# Nanobody mutants against Hypervirulence associated protein TUDOR domain-containing protein

Target sequence: MTDGEKSLKKGDKVTWRSHGEDVHGTVQQKITKRTEAAGRTVAASPDDPQYRVKSDKSGRDAVHKPGALRHD

Starting nanobody (numbered sequentially, like the target): QVQLQESGGGLVQAGGSLRLSCAASGSTDDIWAMGWYRQAPGKEREQVAGIGWDGWTNYADSVKGRFTISRDNDTVYLQMNSLKPEDTAVYYCAAGDDSNISEESDVDYWGQGTQVTVSS

The predicted pose of the binder on its target:
């Protein structure tokens, strides 16, 4: 929990990679179960959550595991 | 670790209004959505309204246009207008660690309930 793994919170500003570029955005939702999001099946679970993020520039959504998201 | 406390229930005549409140306390960083369910005698508990931290809202068809959910920090409200006898139920505050609490099984925390009775 506290060991160097970043804790993601509602509204955090984050950066991720998309199509070879850094994309800046905001954490919108936490997903803890299998669902459809951002045009794909998201295989999340309570022990393996994923987060829906929204690009600040384009407004498009993406879903990523915590390890793919860098705090700004 | 999260406690939910409802208030605002009571007896009201048909056509009247009530405003329910639910204050969350404890580990509220774990809450990604809040909402209201209700259970009438002899019926299954059903979702009334939900609100995500990102501001997205949803409503049961039976209450659209009459009920409004809103949030102020860790407190959620349900404004109930044009009340009907079929709205009589125990209303439960609900909260989840997941942003989707549209199914009863997705709810992680429940309040103790507040009675709403609508007389004809």
């Amino acid at each position: 929990m506290t060991d160097g793994e970043k804790s993601l919170k509602k509204g955090d500003k984050v950066t991720w990679r998309s199509h070879g570029e850094d994309v800046h955005g905001t954490v919108q939702q936490k997903i803890t179960k299998r669902t459809e999001a951002a045009g794909r099946t998201v295989a999340a679970s309570p022990d393996d959550p994923q987060y829906r993020v929204k690009s600040d520039k384009s407004g498009r959504d993406a879903v990523h595991k915590p390890g793919a998201l860098r705090h700004d | 670790q999260v406690q939910l406390q409802e208030s605002g229930g009571g007896l009201v005549q048909a056509g009247g209004s009530l405003r329910l409140s639910c204050a969350a306390s404890g580990s509220t960083d774990d809450i990604w959505a809040m909402g209201w369910y209700r259970q009438a005698p002899g019926k299954e508990r059903e979702q009334v309204a939900g609100i995500g931290w990102d501001g997205w809202t949803n409503y049961a068809d039976s209450v659209k246009g009459r009920f409004t959910i809103s949030r102020d920090n860790d407190t959620v409200y349900l404004q109930m207008n044009s009340l009907k006898p079929e709205d009589t139920a125990v209303y439960y505050c609900a909260a989840g660690d997941d942003s989707n609490i549209s199914e009863e099984s997705d709810v992680d925390y429940w309040g103790q309930g507040t009675q709403v009775t609508v007389s004809s």

All structures and effects on binding described here are computed by a structure prediction model, and none has been measured at the bench.

## Around CDR3 and target residues K30 to K33

The first mutant, D97N, removes the charge from a CDR3 aspartate that lies against target K30 and forms a salt bridge with it. Predicted binding is essentially unchanged, and the starting sequence remains the working design. N97 only grazes K30, while binder D54 picks up contact with target Q28. The salt bridge appears dispensable.

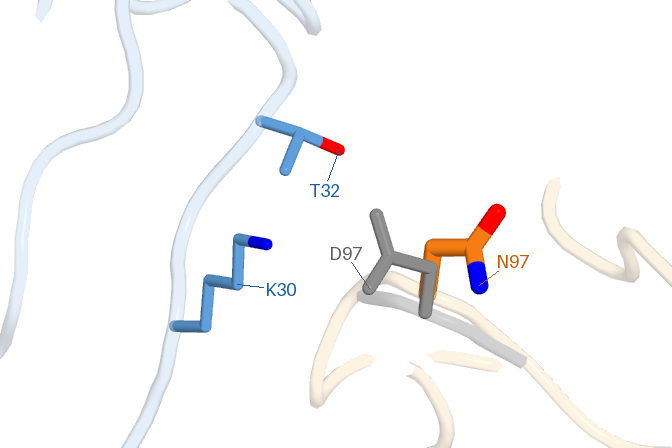
D97N beside target K30 and T32, with the old side chain gray, the new one orange and target residues blue. Each close-up shows one of several predicted models, with close polar atoms joined by dashes; the text goes by what most predictions agree on, which may be fewer bonds.

D98Y replaces the neighboring aspartate, which hydrogen-bonds to the side chain and backbone of target T32 and pairs with target K33. The mutant ranks lower and is set aside. It has no reliable pose, but a large aromatic ring would plausibly struggle to reproduce those short polar contacts.

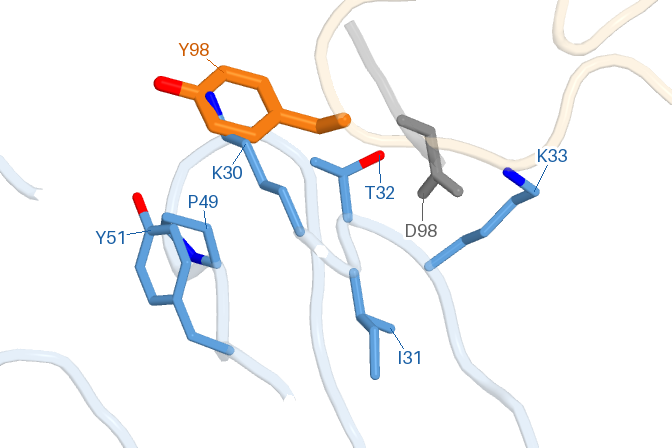
D98Y overlaid on the earlier pose, near target K30, T32, K33 and Y51.

D29F/D97L makes two acidic positions hydrophobic: D29 in CDR1, which brushes target K9 and K10, and D97, the partner of target K30. It is expected to be a weaker binder and is not kept. No dependable pose emerges. Trading acids for nonpolar groups beside lysines may be unfavorable, though neither mutation can be singled out.

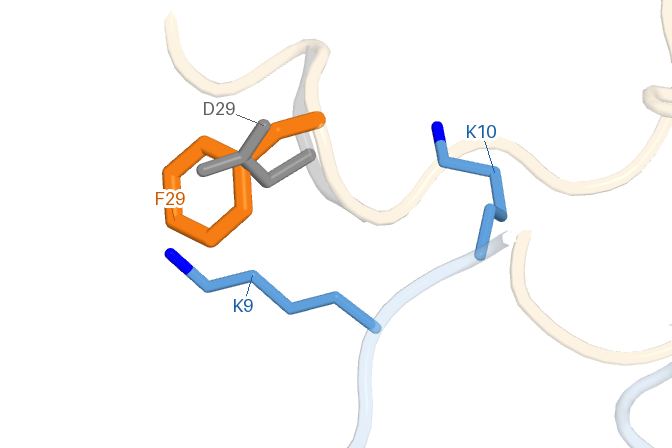
D29F overlaid on the earlier pose, near target K9 and K10.

D98L returns to the aspartate that engages target T32 and K33. Predicted binding is reduced, so D98 stays. The placement of this mutant is uncertain too. Leucine is smaller than tyrosine but has no side-chain hydrogen-bonding group, which suggests that the position needs compact polarity.

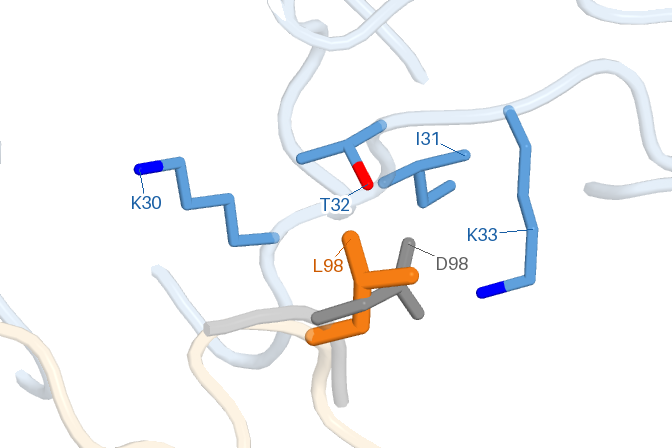
D98L overlaid on the earlier pose, near target K30 to K33.

W56T/D98T puts threonine at that same position and at W56, a CDR2 residue without persistent target contact. The mutant ranks far higher and becomes the working design. T98 rests against target T32 and hydrogen-bonds to it and to the target K30 backbone, while T56 lightly touches target Q29. Elsewhere, binder D29 gains a backbone hydrogen bond to target K10, binder E103 pairs with target K33, and binder N100 loses its backbone hydrogen bond to K33.

Threonine's small size and hydroxyl may suit position 98 where tyrosine and leucine do not, and a charge there seems unnecessary. Removing W56 could also contribute, since the two mutations are not tested separately.

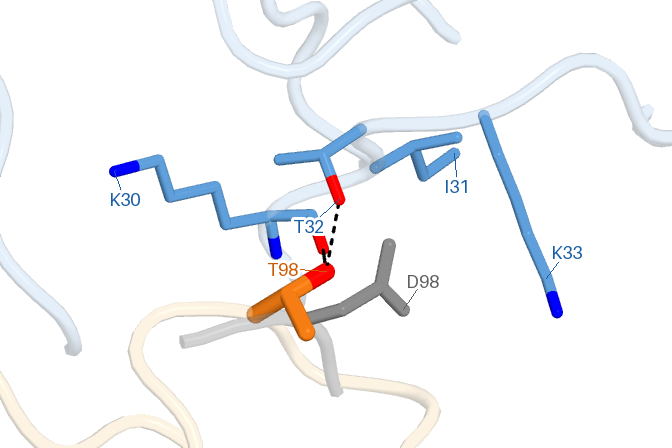
D98T beside target K30, I31, T32 and K33.

## CDR2 and the loops on either side

D54E lengthens a CDR2 side chain that hydrogen-bonds to target Q29. Predicted binding is improved, and E54 is carried forward. The glutamate keeps that bond, lies along target Q28 and Q29, and forms a salt bridge with target R52. The extra methylene probably supplies both reach and contact surface.

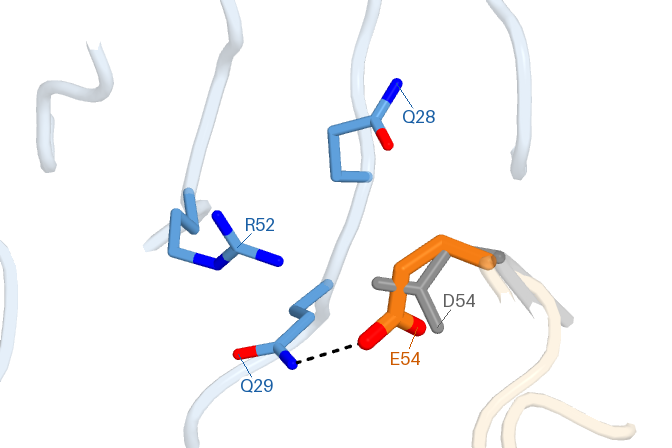
D54E with target Q28, Q29 and R52.

I31T/D106N alters binder I31 in CDR1, whose backbone hydrogen-bonds to target K10, and D106 in CDR3, which lies against target K33 in a salt bridge. This mutant is far inferior by the score and is dropped. The model cannot place it with confidence. Neutralizing D106 is a plausible cost, but isoleucine may also help shape CDR1.

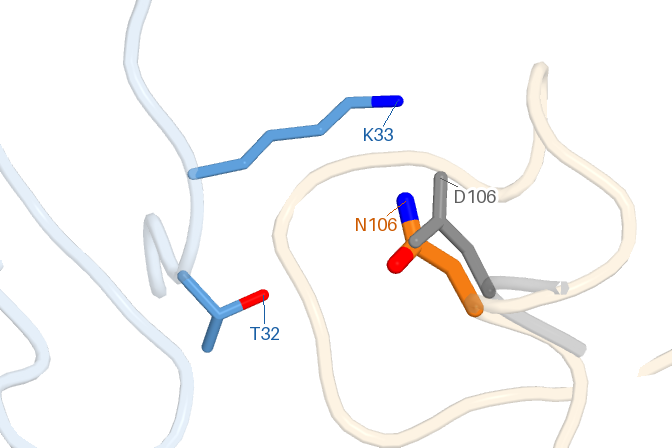
D106N overlaid on the earlier pose, near target T32 and K33.

T56N/N100Q changes binder T56, at the fringe of target Q29, and N100, which rests on target K33. It ranks much worse, leaving the working design as it is. With no trustworthy pose, the contacts do not explain why such modest substitutions cost so much.

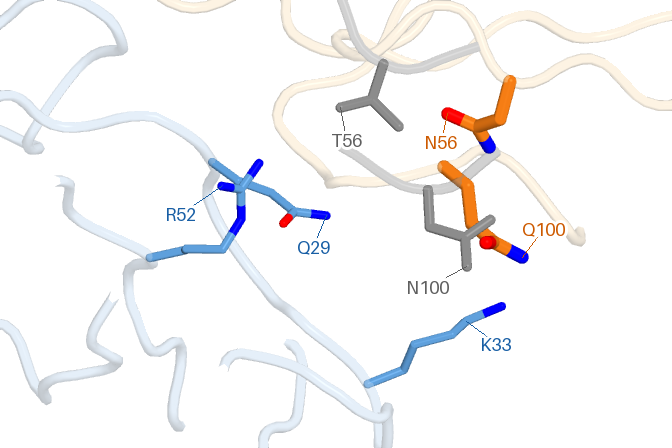
T56N and N100Q with target Q29, K33 and R52.

## The lysine contacts of CDR1 and CDR3

D106F places an aromatic ring where aspartate packs and pairs with target K33. Predicted binding is reduced, and D106 is retained. F106 still lies against the lysine but cannot form the salt bridge. This single mutation suggests that packing alone is insufficient here and that the negative charge matters.

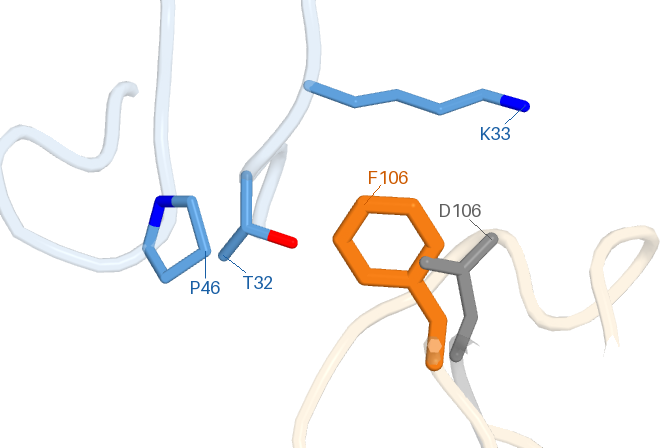
D106F with target T32, K33 and P46.

T28K/N100W changes binder T28, whose backbone hydrogen-bonds to target K10, along with N100 beside target K33. The result is expected to be a much weaker binder and is discarded. Its pose is unresolved. An added lysine could be repelled by the target's own, and tryptophan could crowd CDR3, but their shares are unknown.

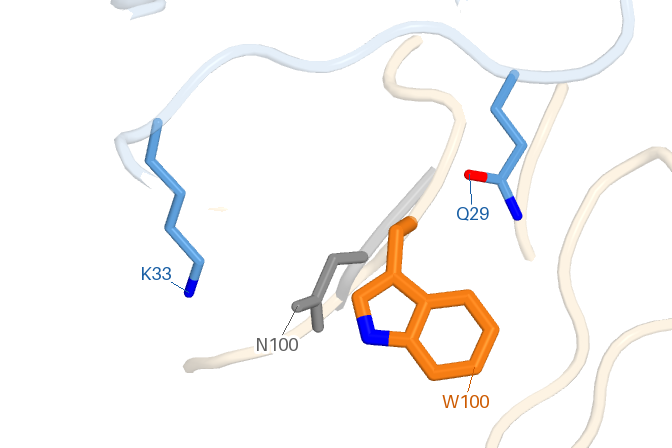
N100W overlaid on the earlier pose, near target Q29 and K33.

In T28Y/W53S, the same CDR1 threonine grows into tyrosine, while W53 in CDR2, which covers target K10 and G11, shrinks to serine. The mutant ranks far lower and is not adopted. No convincing pose is found. Serine could not replace the broad ring surface over the target loop, although Y28 may also be disruptive.

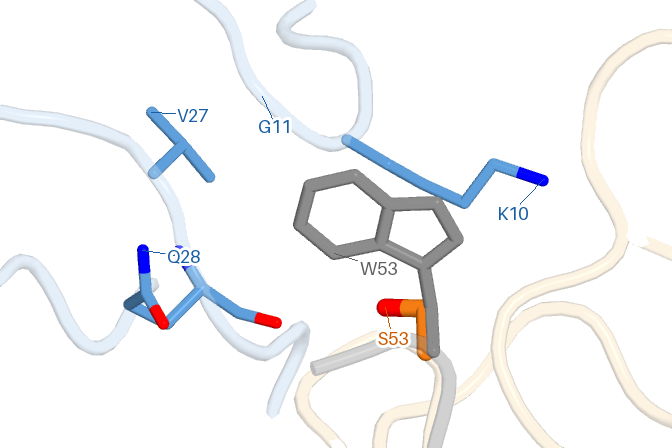
W53S overlaid on the earlier pose, near target K10, G11, V27 and Q28.

W32Q replaces the CDR1 tryptophan that nestles among target K9, K10, V27, Q29, K30 and Y51. Predicted binding is sharply reduced, so W32 stays. The mutant lacks a reliable pose. A flexible, polar glutamine probably cannot fill a site lined by valine, tyrosine and the aliphatic stems of lysines. As the only mutation, it points to W32 as an anchor.

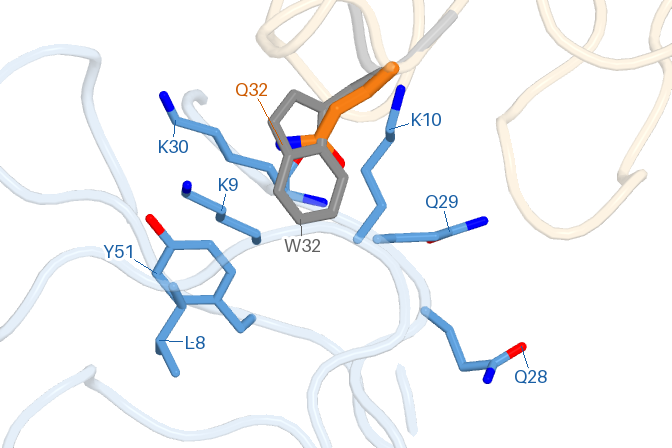
W32Q overlaid on the earlier pose, among target K9, K10, Q29, K30 and Y51.

G52A/N100D adds a methyl group to binder G52, which has no lasting target contact, and a negative charge to N100, which touches target K33. The mutant is superior by the score and becomes the working design. D100 keeps the packing and adds a salt bridge, so K33 now pairs with both D100 and D106. This is the likeliest source of the gain. A52 still makes no stable contact, but an indirect effect on CDR2 cannot be excluded.

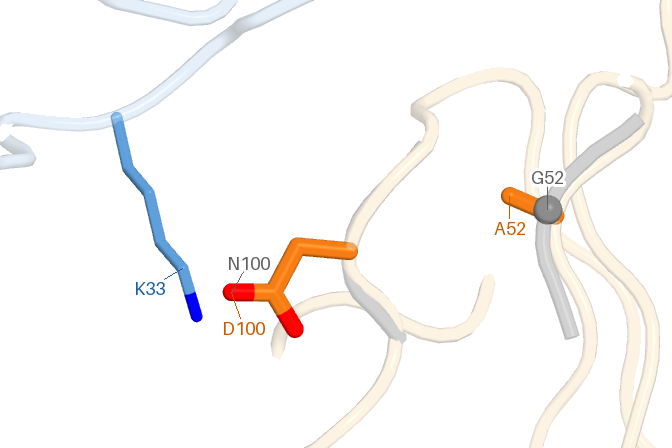
G52A and N100D, shown with target K33.

D29N/D106N neutralizes binder D29, which now just grazes target K10, and D106, still paired with target K33. It ranks much worse and is rejected. N29 remains marginal, N106 scarcely reaches K33, and binder D100 loses its packing on that lysine. A salt bridge from binder E103 to K33 appears but evidently does not compensate. Together with D106F, this implicates the charge at 106, though D29N may add to the loss.

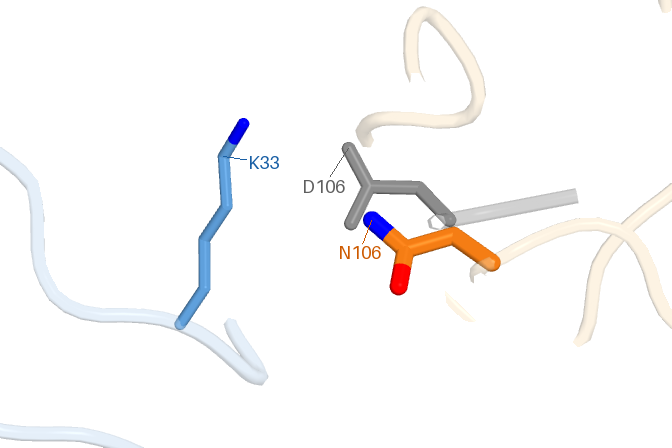
D106N beside target K33.

## Across the target's Q28 to K33 segment

I31W/E54S enlarges binder I31, backbone-bonded to target K10, and shortens E54, which lies along target Q28 and Q29 and hydrogen-bonds to the latter. Predicted binding is greatly reduced, and neither mutation is kept. The pose is uncertain. Serine would lack glutamate's reach, and tryptophan might distort CDR1.

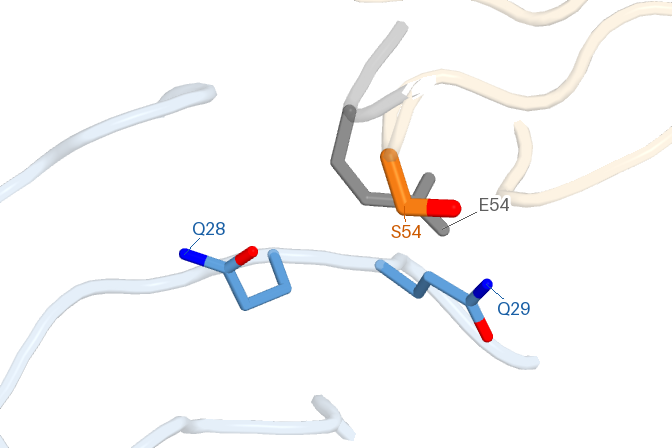
E54S overlaid on the earlier pose, near target Q28 and Q29.

W32F/D100N puts a smaller ring in the site bounded by target K9, K10, V27, Q29, K30 and Y51, and removes the charge that binder D100 presents to target K33. The mutant ranks lower, so W32 and D100 remain. F32 preserves most of the packing but misses Y51, and N100 makes only slight contact with K33. Salt bridges from binder D74 to target K10 and binder E103 to K33 do not appear to offset these losses. Either mutation, or both, could be responsible.

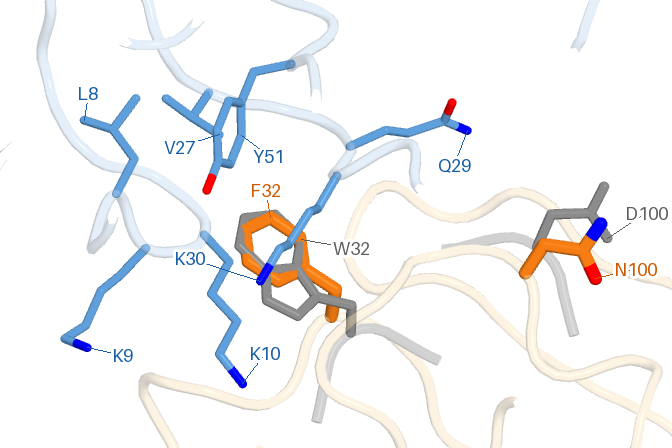
W32F and D100N with target K9, K10, V27, Q29, K30 and Y51.

S99P/D106H changes binder S99, which rests on target Q29 and hydrogen-bonds to the target K30 backbone, partly through its own main chain. It also replaces D106, the partner of target K33. The mutant is expected to be a far weaker binder and is not retained. No secure pose is obtained. Proline lacks both a backbone NH and a hydroxyl, and histidine lacks the negative charge, so both are plausible causes.

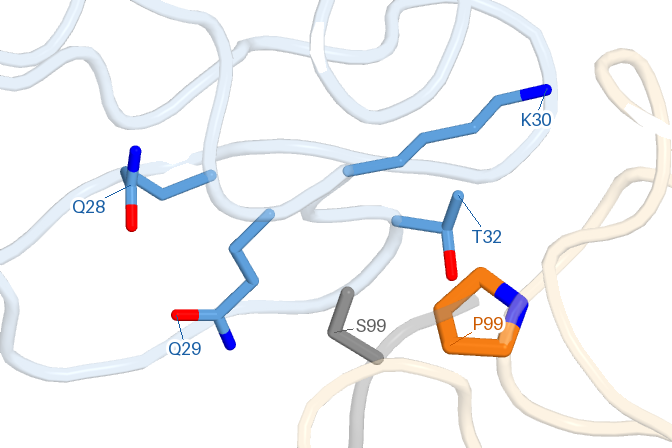
S99P with target Q28, Q29, K30 and T32.

## The complete interface

The best design carries G52A/D54E/W56T/D98T/N100D and ranks far higher than the starting nanobody. Its interface is predicted with moderate confidence. The salt bridge from binder E54 to target R52 is not among its steady contacts, although those with target Q28 and Q29 persist.

Final sequence: QVQLQESGGGLVQAGGSLRLSCAASGSTDDIWAMGWYRQAPGKEREQVAGIAWEGTTNYADSVKGRFTISRDNDTVYLQMNSLKPEDTAVYYCAAGDTSDISEESDVDYWGQGTQVTVSS

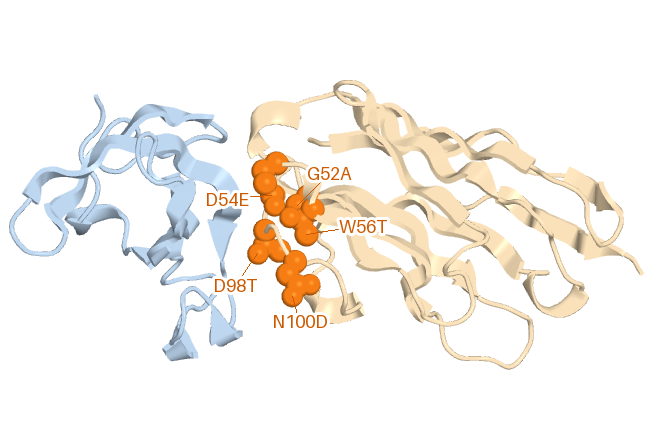
The final complex, with the target pale blue, the binder pale orange and side chains that differ from the start as orange spheres.

The predictions favor a binder that meets this lysine-rich surface with aromatic packing on one side and acidic groups on the other. Tryptophan at binder position 32 fills the site between the target's K9–K10 loop and its V27, Q29, K30 and Y51. W53 covers target K10 and G11, while binder T28 and I31 hold K10 through backbone hydrogen bonds. Support for those three comes only from contacts and double mutants.

Along the target strand, glutamate is preferred to aspartate at binder position 54, where it reaches Q28 and Q29. Small hydroxyl-bearing residues at 98 and 99 bond to the target K30 backbone, with T98 also engaging T32. Aspartates at 100 and 106 pair with target K33, whereas the charge at 97 seems optional. A52 and T56 accompany predicted gains but have no demonstrated role of their own.

The predictions disfavor a polar replacement for W32, bulky or nonpolar residues at 98, and loss of the charge at 106. More tentatively, they argue against proline at 99, larger side chains at 28 or 100, and serine at 53 or 54.